The target is a nuclear transport factor 2 family protein from the Terrabacteria group. Its site is mostly a stretch of β-sheet, with hydrophobic side chains in the middle and charged ones around the rim. No binding measurements enter this account: every structure, contact and outcome is a prediction.

Target sequence: MTKDEIQQRIRAIYQDILIDLKVECIDDYFATDYTQVTDHDKVDLAGFKAHLSKLKEVVEKLTVESFKDELVDERQRSVFLRYDVKVLKKDGSEGVVEVYAIFKFNEEGKLVSCRELTQESNRDVQGLGSIS

Starting binder sequence: SNLSDEEKIIFAEVFEILLNLYEAGEVTLEEMREFFKNNFYSPRFEKGEDYFEELLKDGKFKKRLKKR

In silico complex, binder last:
């Protein structure tokens, strides 16, 4: 993947998965051996699907305005992102989660791993997670 | 440093990404330093600058920095 292809793919993933919460699109973007570490919690692809389904039940809206910073290593197919997620839950609670995320793509252009740190402005949104 | 294990891991992974770009001639050491300053010298990453300096002196990374 070139740098531009990586950047286009990650933005498509964020739109379809993080913003639109299209659980049915996960297999189009994520490898079957995908793993994610969020803070100190590790999940596989099935666990990530379950997490996204739970977000769909709890969240009214997620918003990412822009990536505050982005690094792409096209040789390793690695991306670092830093961004805020604004969260509106269906119960009316709101918060902002700051995310530091590293993604890796395999040779097929699918996500194979993510490691992320999250920090919320309040505890009501803790553990909402992102694809990062 | 006072960073958690999880904070150190992601900090070091970002450092390695930047080091790969440095070896490829895409960033300078000063650009690496500025990137960490803008992203990792915040209240979340207390003493992040100290950890950055620690990584610069780490034998694994120090040799790669000197190749340029």
């Amino acid at each position: 993947m070139t740098k531009d292809e990586i950047q286009q793919r990650i933005r498509a993933i964020y739109q379809d998965i993080l913003i639109d919460l299209k659980v049915e699109c996960i297999d189009d973007y994520f490898a079957t051996d995908y793993t994610q570490v969020t803070d100190h919690d590790k999940v596989d692809l099935a666990g990530f699907k379950a997490h996204l389904s739970k977000l769909k039940e709890v969240v009214e809206k997620l918003t990412v305005e822009s990536f505050k910073d982005e690094l792409v290593d096209e040789r390793q197919r690695s991306v670092f992102l830093r961004y805020d997620v604004k969260v509106l839950k269906k119960d009316g609670s709101e918060g902002v989660v700051e995310v530091y995320a590293i993604f890796k793509f395999n040779e097929e252009g699918k996500l194979v791993s993510c490691r992320e740190l999250t920090q919320e402005s309040n505890r009501d949104v803790q553990g909402l997670g992102s694809i990062s | 440093s006072n960073l958690s294990d999880e904070e150190k891991i992601i900090f070091a992974e970002v450092f390695e990404i930047l080091l790969n770009l440095y070896e490829a001639g895409e960033v300078t050491l000063e650009e690496m330093r500025e990137f960490f300053k803008n992203n990792f010298y915040s209240p979340r990453f207390e003493k992040g600058e100290d950890y950055f300096e620690e990584l610069l002196k780490d034998g694994k990374f120090k040799k790669r920095l000197k190749k340029r």

The binder is a helical miniprotein of 68 residues. Its first helix lays Ile10, Val14, Ile17 and Leu18 across a patch formed by target Leu71, Phe80, Tyr100, Ile102 and Leu117. Phe35 on the second helix and Phe40 and Phe45 in the following loop add further packing. At the rim, binder Glu13 and Glu26 form salt bridges with target Arg115 and Arg75, respectively. Each mutant is made from, and compared with, the best design so far, called the incumbent.

If the binder is given Glu7→Ile + Glu13→Gln, it will likely bind the target about as well as before. Both positions lie on the first helix. Ile7 rests against target Leu117 as the glutamate did, while Gln13 keeps its contact with target Ile102 but gives up the salt bridge to Arg115. Binder Glu6 pairs with that arginine instead, which may offset the loss. The starting design remains the incumbent.

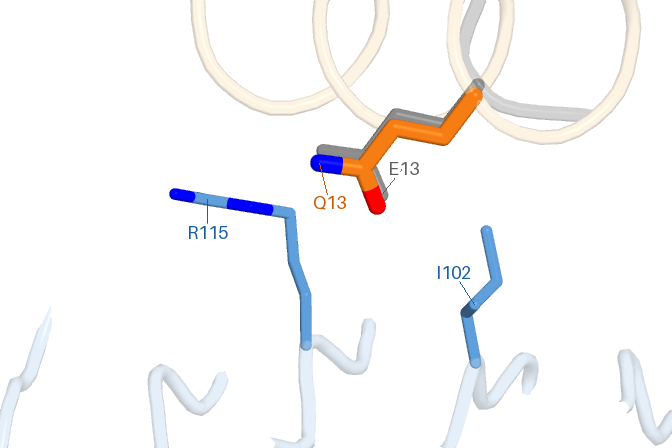
Glu13→Gln beside target Ile102 and Arg115, with the old side chain in gray, the new one in orange and target residues in blue. Dashes in these pictures mark polar contacts in a single prediction; the text counts only contacts that most of the models share.

What Glu7→Val + Ile10→Trp does to predicted binding is weaken it. Val7 only grazes target Leu117. Trp10, in the middle of the hydrophobic patch, reaches target Phe80, but binder Phe40 loses its contact with that ring and binder Glu13 comes off target Ile102. The bulky indole may be crowding its neighbors, although the valine could share the blame. Neither mutation is kept.

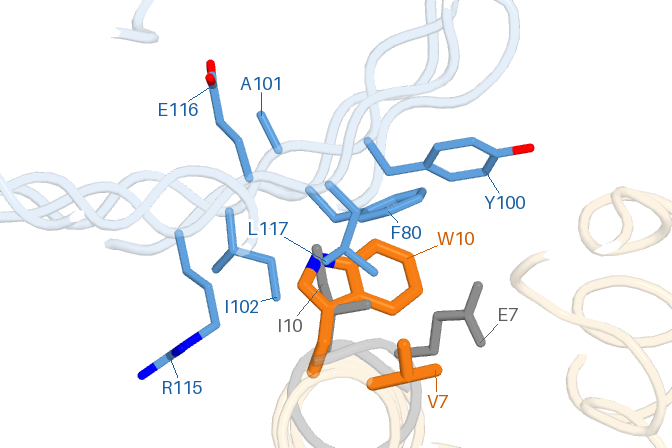
Ile10→Trp and Glu7→Val with target Phe80, Tyr100, Ile102 and Leu117.

With the incumbent as the baseline, Glu13→Tyr + Ile17→Met + Asn39→Asp lowers modeled affinity. Tyr13 lies against target Arg115 but cannot form the salt bridge, and Met17 trades target Ile102 for Val72, Val79 and Phe80. On the second helix, binder Asn39 had hydrogen-bonded to target Asp69 and Arg82. An aspartate there lacks the amide donor and puts a negative charge beside Asp69, a plausible cost. The incumbent stays.

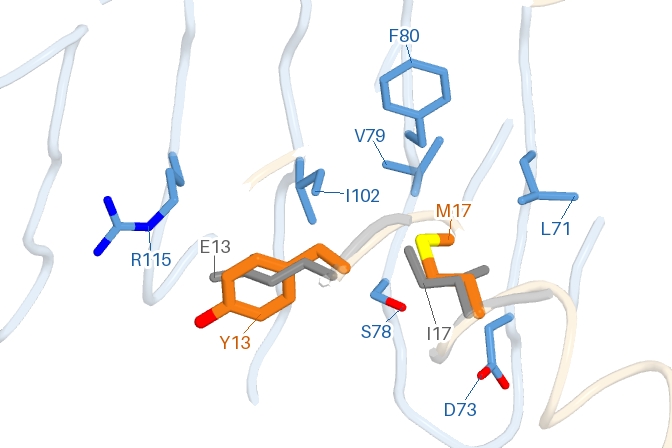
Ile17→Met and Glu13→Tyr with target Leu71, Phe80, Ile102 and Arg115.

The computed verdict on Glu7→Trp + Ile9→Asp + Glu26→Trp is greatly reduced binding. Trp7 adds contact with target Tyr100, and Asp9 pairs with target Arg115, but binder Glu13 loses its own bridge to that arginine. In the loop, Trp26 finds no lasting partner to replace target Arg75, and binder Ile17 lifts off target Leu71 and Ile102. The new contacts apparently cannot repay these losses, and the mutant is dropped.

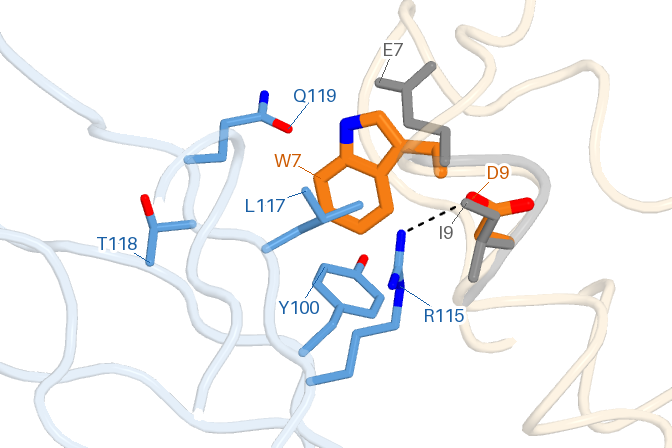
Glu7→Trp and Ile9→Asp near target Tyr100, Arg115 and Leu117.

In simulations of the complex, the Ile10→Leu + Ala24→Ser + Tyr51→Ile mutant is predicted to bind about as favorably as the incumbent. Leu10 covers much the same surface as isoleucine, exchanging target Ile102 for Arg115, so another medium-sized hydrophobic residue seems acceptable here. Ser24, like the alanine, only brushes target Arg75, and position 51 on the third helix makes no persistent contact in either form. Nothing is carried forward.

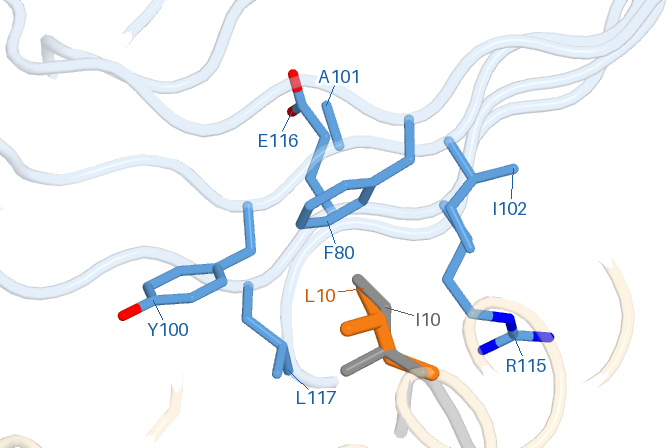
Ile10→Leu among target Tyr100, Ile102, Arg115 and Leu117.

Modeling suggests that, upon Ile9→Asp + Ile10→Gln + Ile17→His, the binder loses much of its affinity. No reliable placement emerges, so the new contacts cannot be read. The three isoleucines had covered target residues from Leu71 across to Leu117, and making them all polar probably strips the first helix of too much of its hydrophobic face. The incumbent stands.

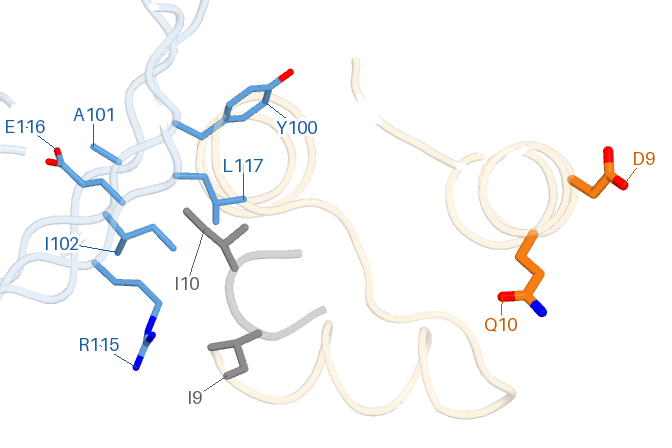
Ile10→Gln and Ile9→Asp, laid onto the incumbent's pose, near target Tyr100, Ile102 and Arg115.

Given Leu21→Tyr + Glu26→Gly + Phe45→Gly, the binder will likely bind far worse. Its position on the target becomes uncertain, leaving only the old contacts to reason from. Leu21 had little contact, but Glu26 paired with target Arg75 and Phe45 lay against target Tyr100 and Leu117. Glycine removes both side chains and may also loosen their loops. These mutations are discarded.

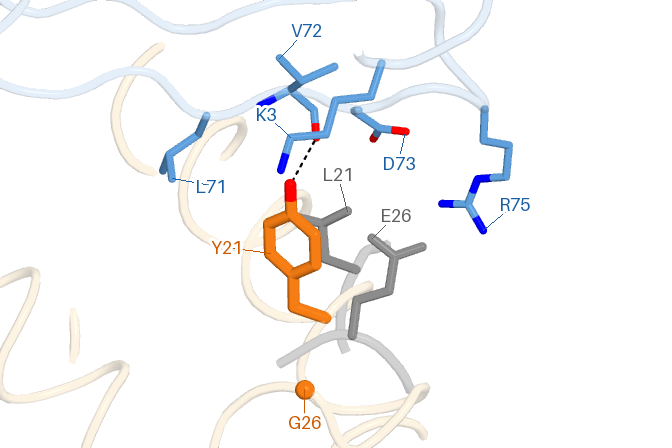
Leu21→Tyr and Glu26→Gly with target Lys3, Leu71, Asp73 and Arg75.

What Asn20→Asp does to modeled binding is strengthen it. Asn20, late in the first helix, had hydrogen-bonded to target Asp73. The aspartate gives up that bond and sits near a like charge, but gains a salt bridge to target Arg75 and a hydrogen bond to Gln76, which appear to outweigh the repulsion. Binder Glu26 also picks up target Lys3. As the only mutation, Asn20→Asp earns the credit, and this mutant becomes the incumbent.

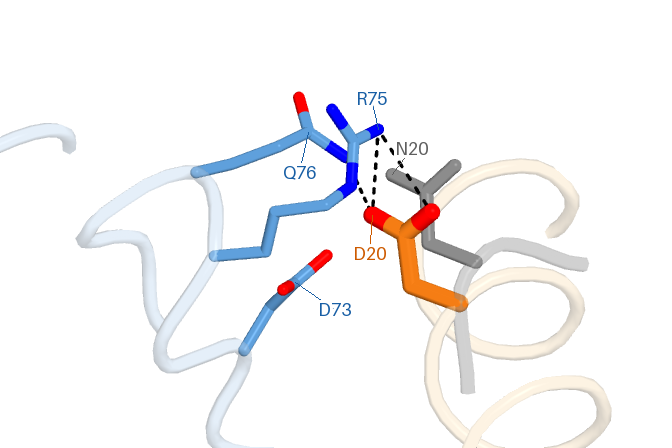
Asn20→Asp beside target Asp73, Arg75 and Gln76.

Against the new incumbent, Glu6→Ile + Leu18→Arg sharply lowers predicted affinity. The model yields no trustworthy complex. Glu6 had hydrogen-bonded to target His40, which an isoleucine side chain cannot do, and Leu18 had rested on target Leu71. Forcing a charge into that hydrophobic contact is a likely cost, though the two effects cannot be separated. Both mutations are dropped.

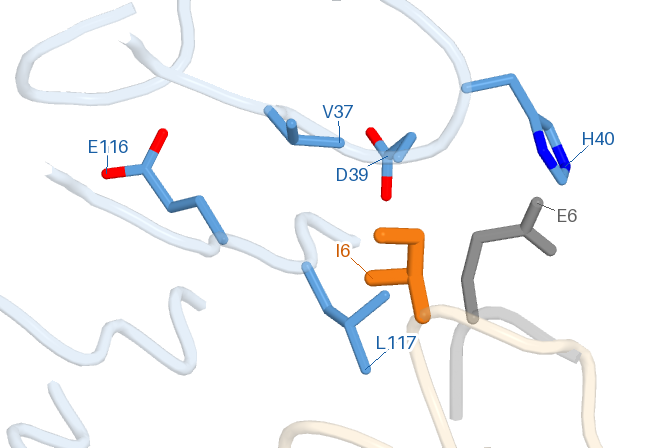
Glu6→Ile near target Val37, Asp39 and His40.

The predicted verdict on Asn39→Met is essentially unchanged binding. Methionine gives up the hydrogen bonds to target Asp69 and Arg82 and settles against Phe80 and Tyr100, keeping the backbone hydrogen bond to the latter. Binder Phe40 loses contact with those same two rings, so the new packing seems merely to replace the old. The incumbent keeps Asn39.

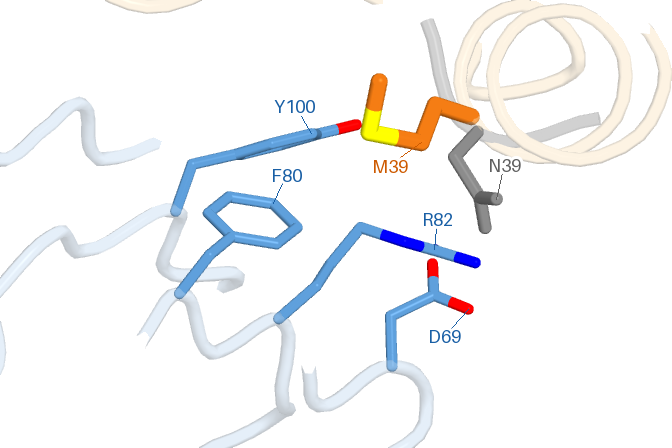
Asn39→Met with target Asp69, Phe80, Arg82 and Tyr100.

In simulations, the Glu6→Tyr + Asp20→Thr + Asn39→His mutant is predicted to bind less favorably than the incumbent. Tyr6 spreads over more of the target and hydrogen-bonds to the backbone of target Val37, Asp39 and Glu116, while binder His39 preserves the bonds to target Asp69 and Arg82. Thr20, however, exchanges the links to target Arg75 and Gln76 for simple packing on the arginine and a hydrogen bond to Asp73. The lost salt bridge may matter more than the added contact, and the mutant is set aside.

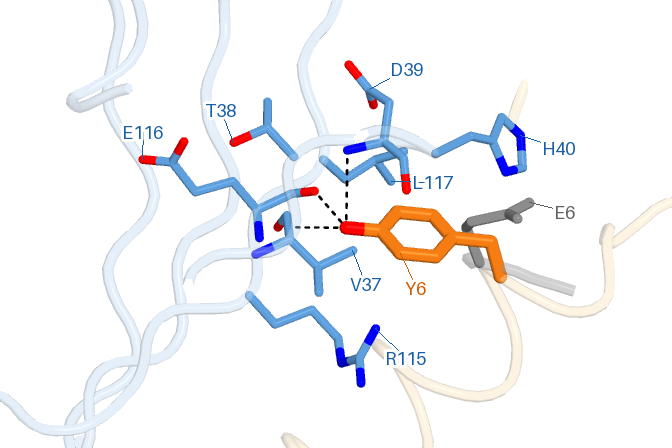
Glu6→Tyr among target Val37, Asp39, His40 and Glu116.

Modeling suggests that, upon Leu21→Met, the binder retains about the same affinity. Near the end of the first helix, leucine had only skimmed target Leu71 and Val72, whereas the longer methionine makes proper contact with Leu71. Binder Glu16 also pairs with target Arg75. These additions bring no clear benefit, so the incumbent is unchanged.

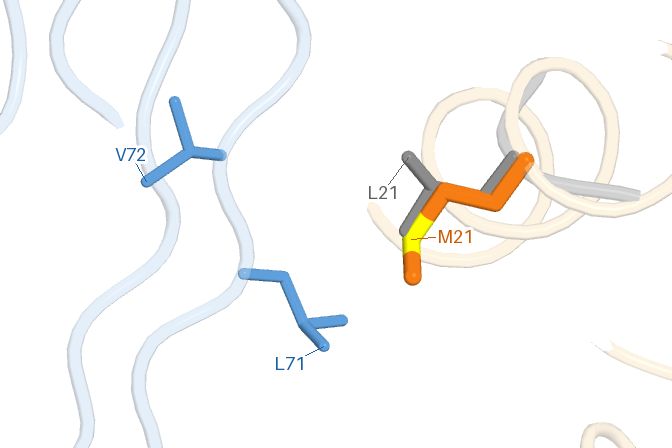
Leu21→Met beside target Leu71 and Val72.

If the binder receives Ile9→Lys + Ile10→Arg + Phe40→Tyr, it will likely bind much worse. No dependable arrangement is found. Both isoleucines had touched target Arg115, so their replacements would bring positive charges toward it, one onto the hydrophobic patch itself. That seems a greater hazard than adding a hydroxyl where binder Phe40 meets target Phe80 and Tyr100, but none is tested alone. None is kept.

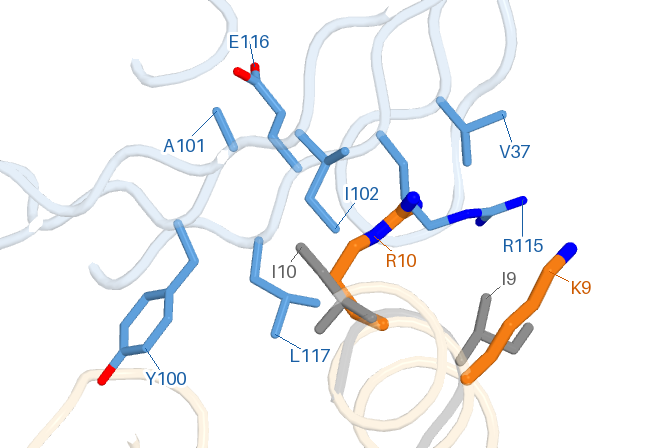
Ile10→Arg and Ile9→Lys, laid onto the incumbent's pose, near target Tyr100, Ile102 and Arg115.

What Ile10→Phe + Phe11→Met + Leu21→Met does to computed binding is strengthen it. Phe10 keeps the isoleucine's partners and adds target Phe80 and Ala101. Position 11 has no sustained target contact before or after, and Met21 again meets target Leu71. Since Leu21→Met alone made little difference, the flat ring's fit at position 10 is the likeliest explanation, though Met11 or a joint effect could contribute. All three mutations join Asp20 in the new incumbent.

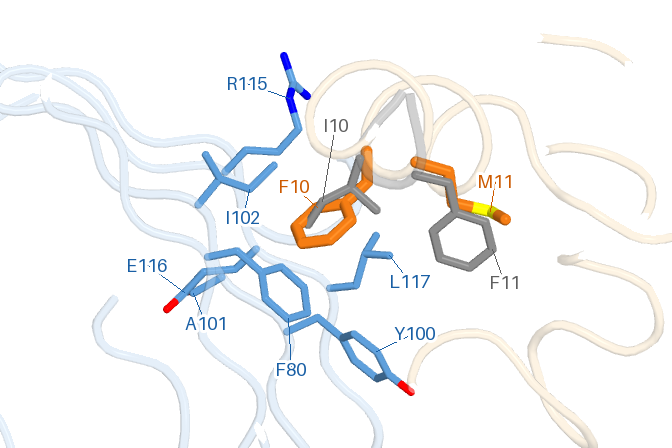
Ile10→Phe and Phe11→Met with target Phe80, Tyr100, Ala101 and Ile102.

With that design as the baseline, Ala24→Glu + Phe61→Tyr raises predicted affinity. Alanine scarcely reached target Arg75 from the end of the first helix, but glutamate forms a salt bridge with it. Binder Glu26 lets go of that arginine, while binder Asp20 lies against it and hydrogen-bonds to target Gln76. Position 61, on the fourth helix, stays out of the interface, making Glu24 the more probable cause. Both mutations are carried forward.

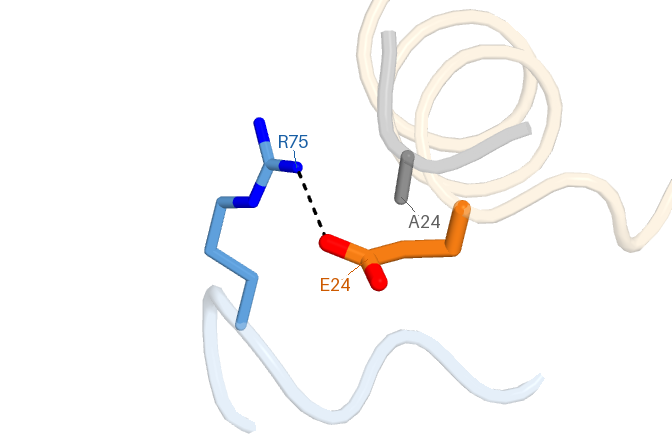
Ala24→Glu beside target Arg75.

The modeled verdict on Phe10→Gln + Glu13→Met + Glu24→Val is severely reduced binding. The binder shifts on the sheet: Gln10 hardly engages the target, Met13 lands on target Tyr100, Leu117 and Gln119, and the glutamates' salt bridges to target Arg115 and Arg75 are gone. Removing the central ring along with a charged anchor on either side plausibly leaves too little to hold the helix in register. The incumbent stays.

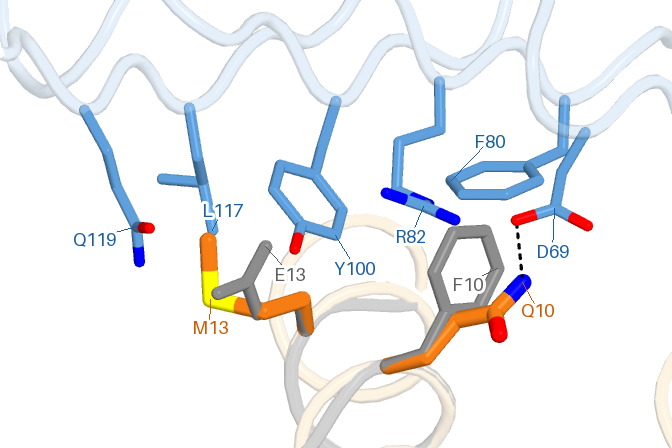
Phe10→Gln and Glu13→Met, with the old binder laid onto the new pose, near target Arg82, Tyr100, Leu117 and Gln119.

From simulations of the complex, the Phe10→Trp + Glu26→Tyr mutant is expected to bind far less favorably than the incumbent. It cannot be placed with confidence. Tyrosine removes the charge that paired with target Lys3, and tryptophan may be too large for the space phenylalanine fills. That reading fits the earlier Trp10 mutant, although both carry a second mutation. This pair is rejected.

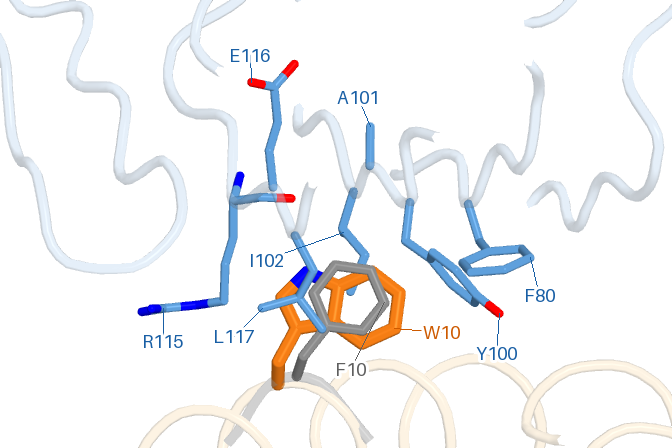
Phe10→Trp, laid onto the incumbent's pose, among target Phe80, Tyr100, Ile102 and Leu117.

Modeling suggests that, upon Glu13→Phe + Leu18→Phe + Glu23→Lys, the binder loses a great deal of affinity. Phe13 touches target Ile102 and Phe18 still meets target Leu71, but the salt bridges from positions 13 and 23 to target Arg115 and Arg75 disappear, and Lys23 finds no stable partner. The binder moves, losing its contacts from Glu6 to target His40 and from Val14 to target Ile102. Lost charge pairing and extra bulk may both contribute, and the mutant is not kept.

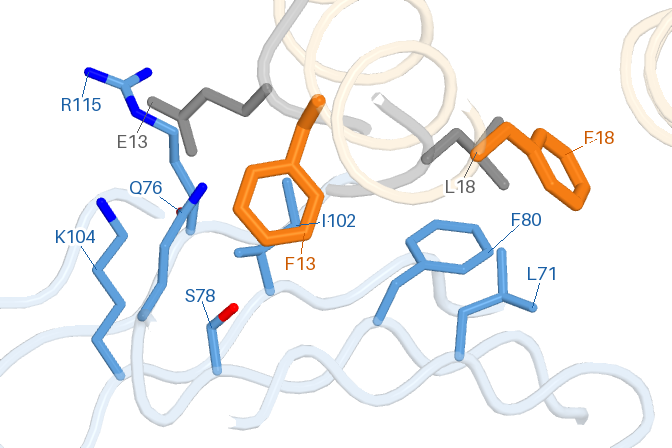
Glu13→Phe and Leu18→Phe with target Leu71, Phe80, Ile102 and Arg115.

The best design overall therefore carries Ile10→Phe + Phe11→Met + Asn20→Asp + Leu21→Met + Ala24→Glu + Phe61→Tyr. It is predicted to bind far better than the starting design, and its interface is modeled with confidence.

Final binder sequence: SNLSDEEKIFMAEVFEILLDMYEEGEVTLEEMREFFKNNFYSPRFEKGEDYFEELLKDGKYKKRLKKR

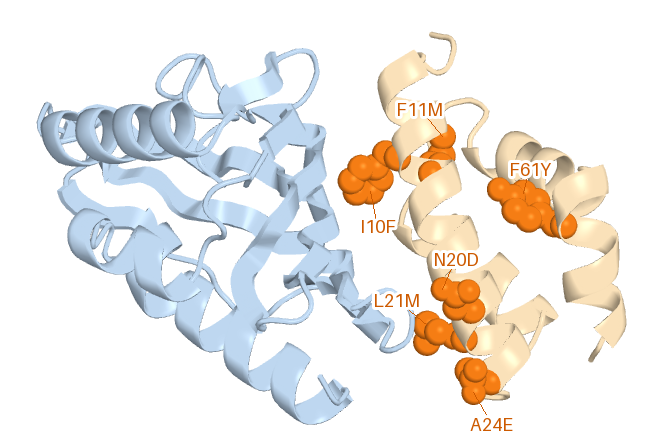
The whole final complex, with the target in pale blue, the binder in pale orange and side chains that differ from the start as orange spheres.

The predictions favor a binder that covers the target's sheet with a continuous hydrophobic face. Binder position 10 is central, lying among target Phe80, Tyr100, Ile102 and Leu117. Phenylalanine appears to suit it best, and isoleucine and leucine are serviceable. Every mutant with tryptophan, glutamine or arginine there fares worse, though always alongside other mutations. Binder Ile9, Val14, Ile17, Leu18 and Met21 extend the face, supported by Phe35, Phe40 and Phe45. Binder position 39 accepts either a hydrogen-bonding asparagine or a hydrophobic methionine, while an acid there, beside target Asp69, looks unfavorable.

Around that face, the predictions favor acidic side chains that reach the target's basic residues: binder Asp20, Glu23 and Glu24 around target Arg75, Glu26 toward target Lys3, and Glu13 toward target Arg115, where another nearby acid may sometimes substitute. Asp20 has the firmest support, because its benefit appears in isolation. The changes to avoid are those that put polar or charged groups into the hydrophobic face, overfill its center, or remove rim salt bridges without replacing them.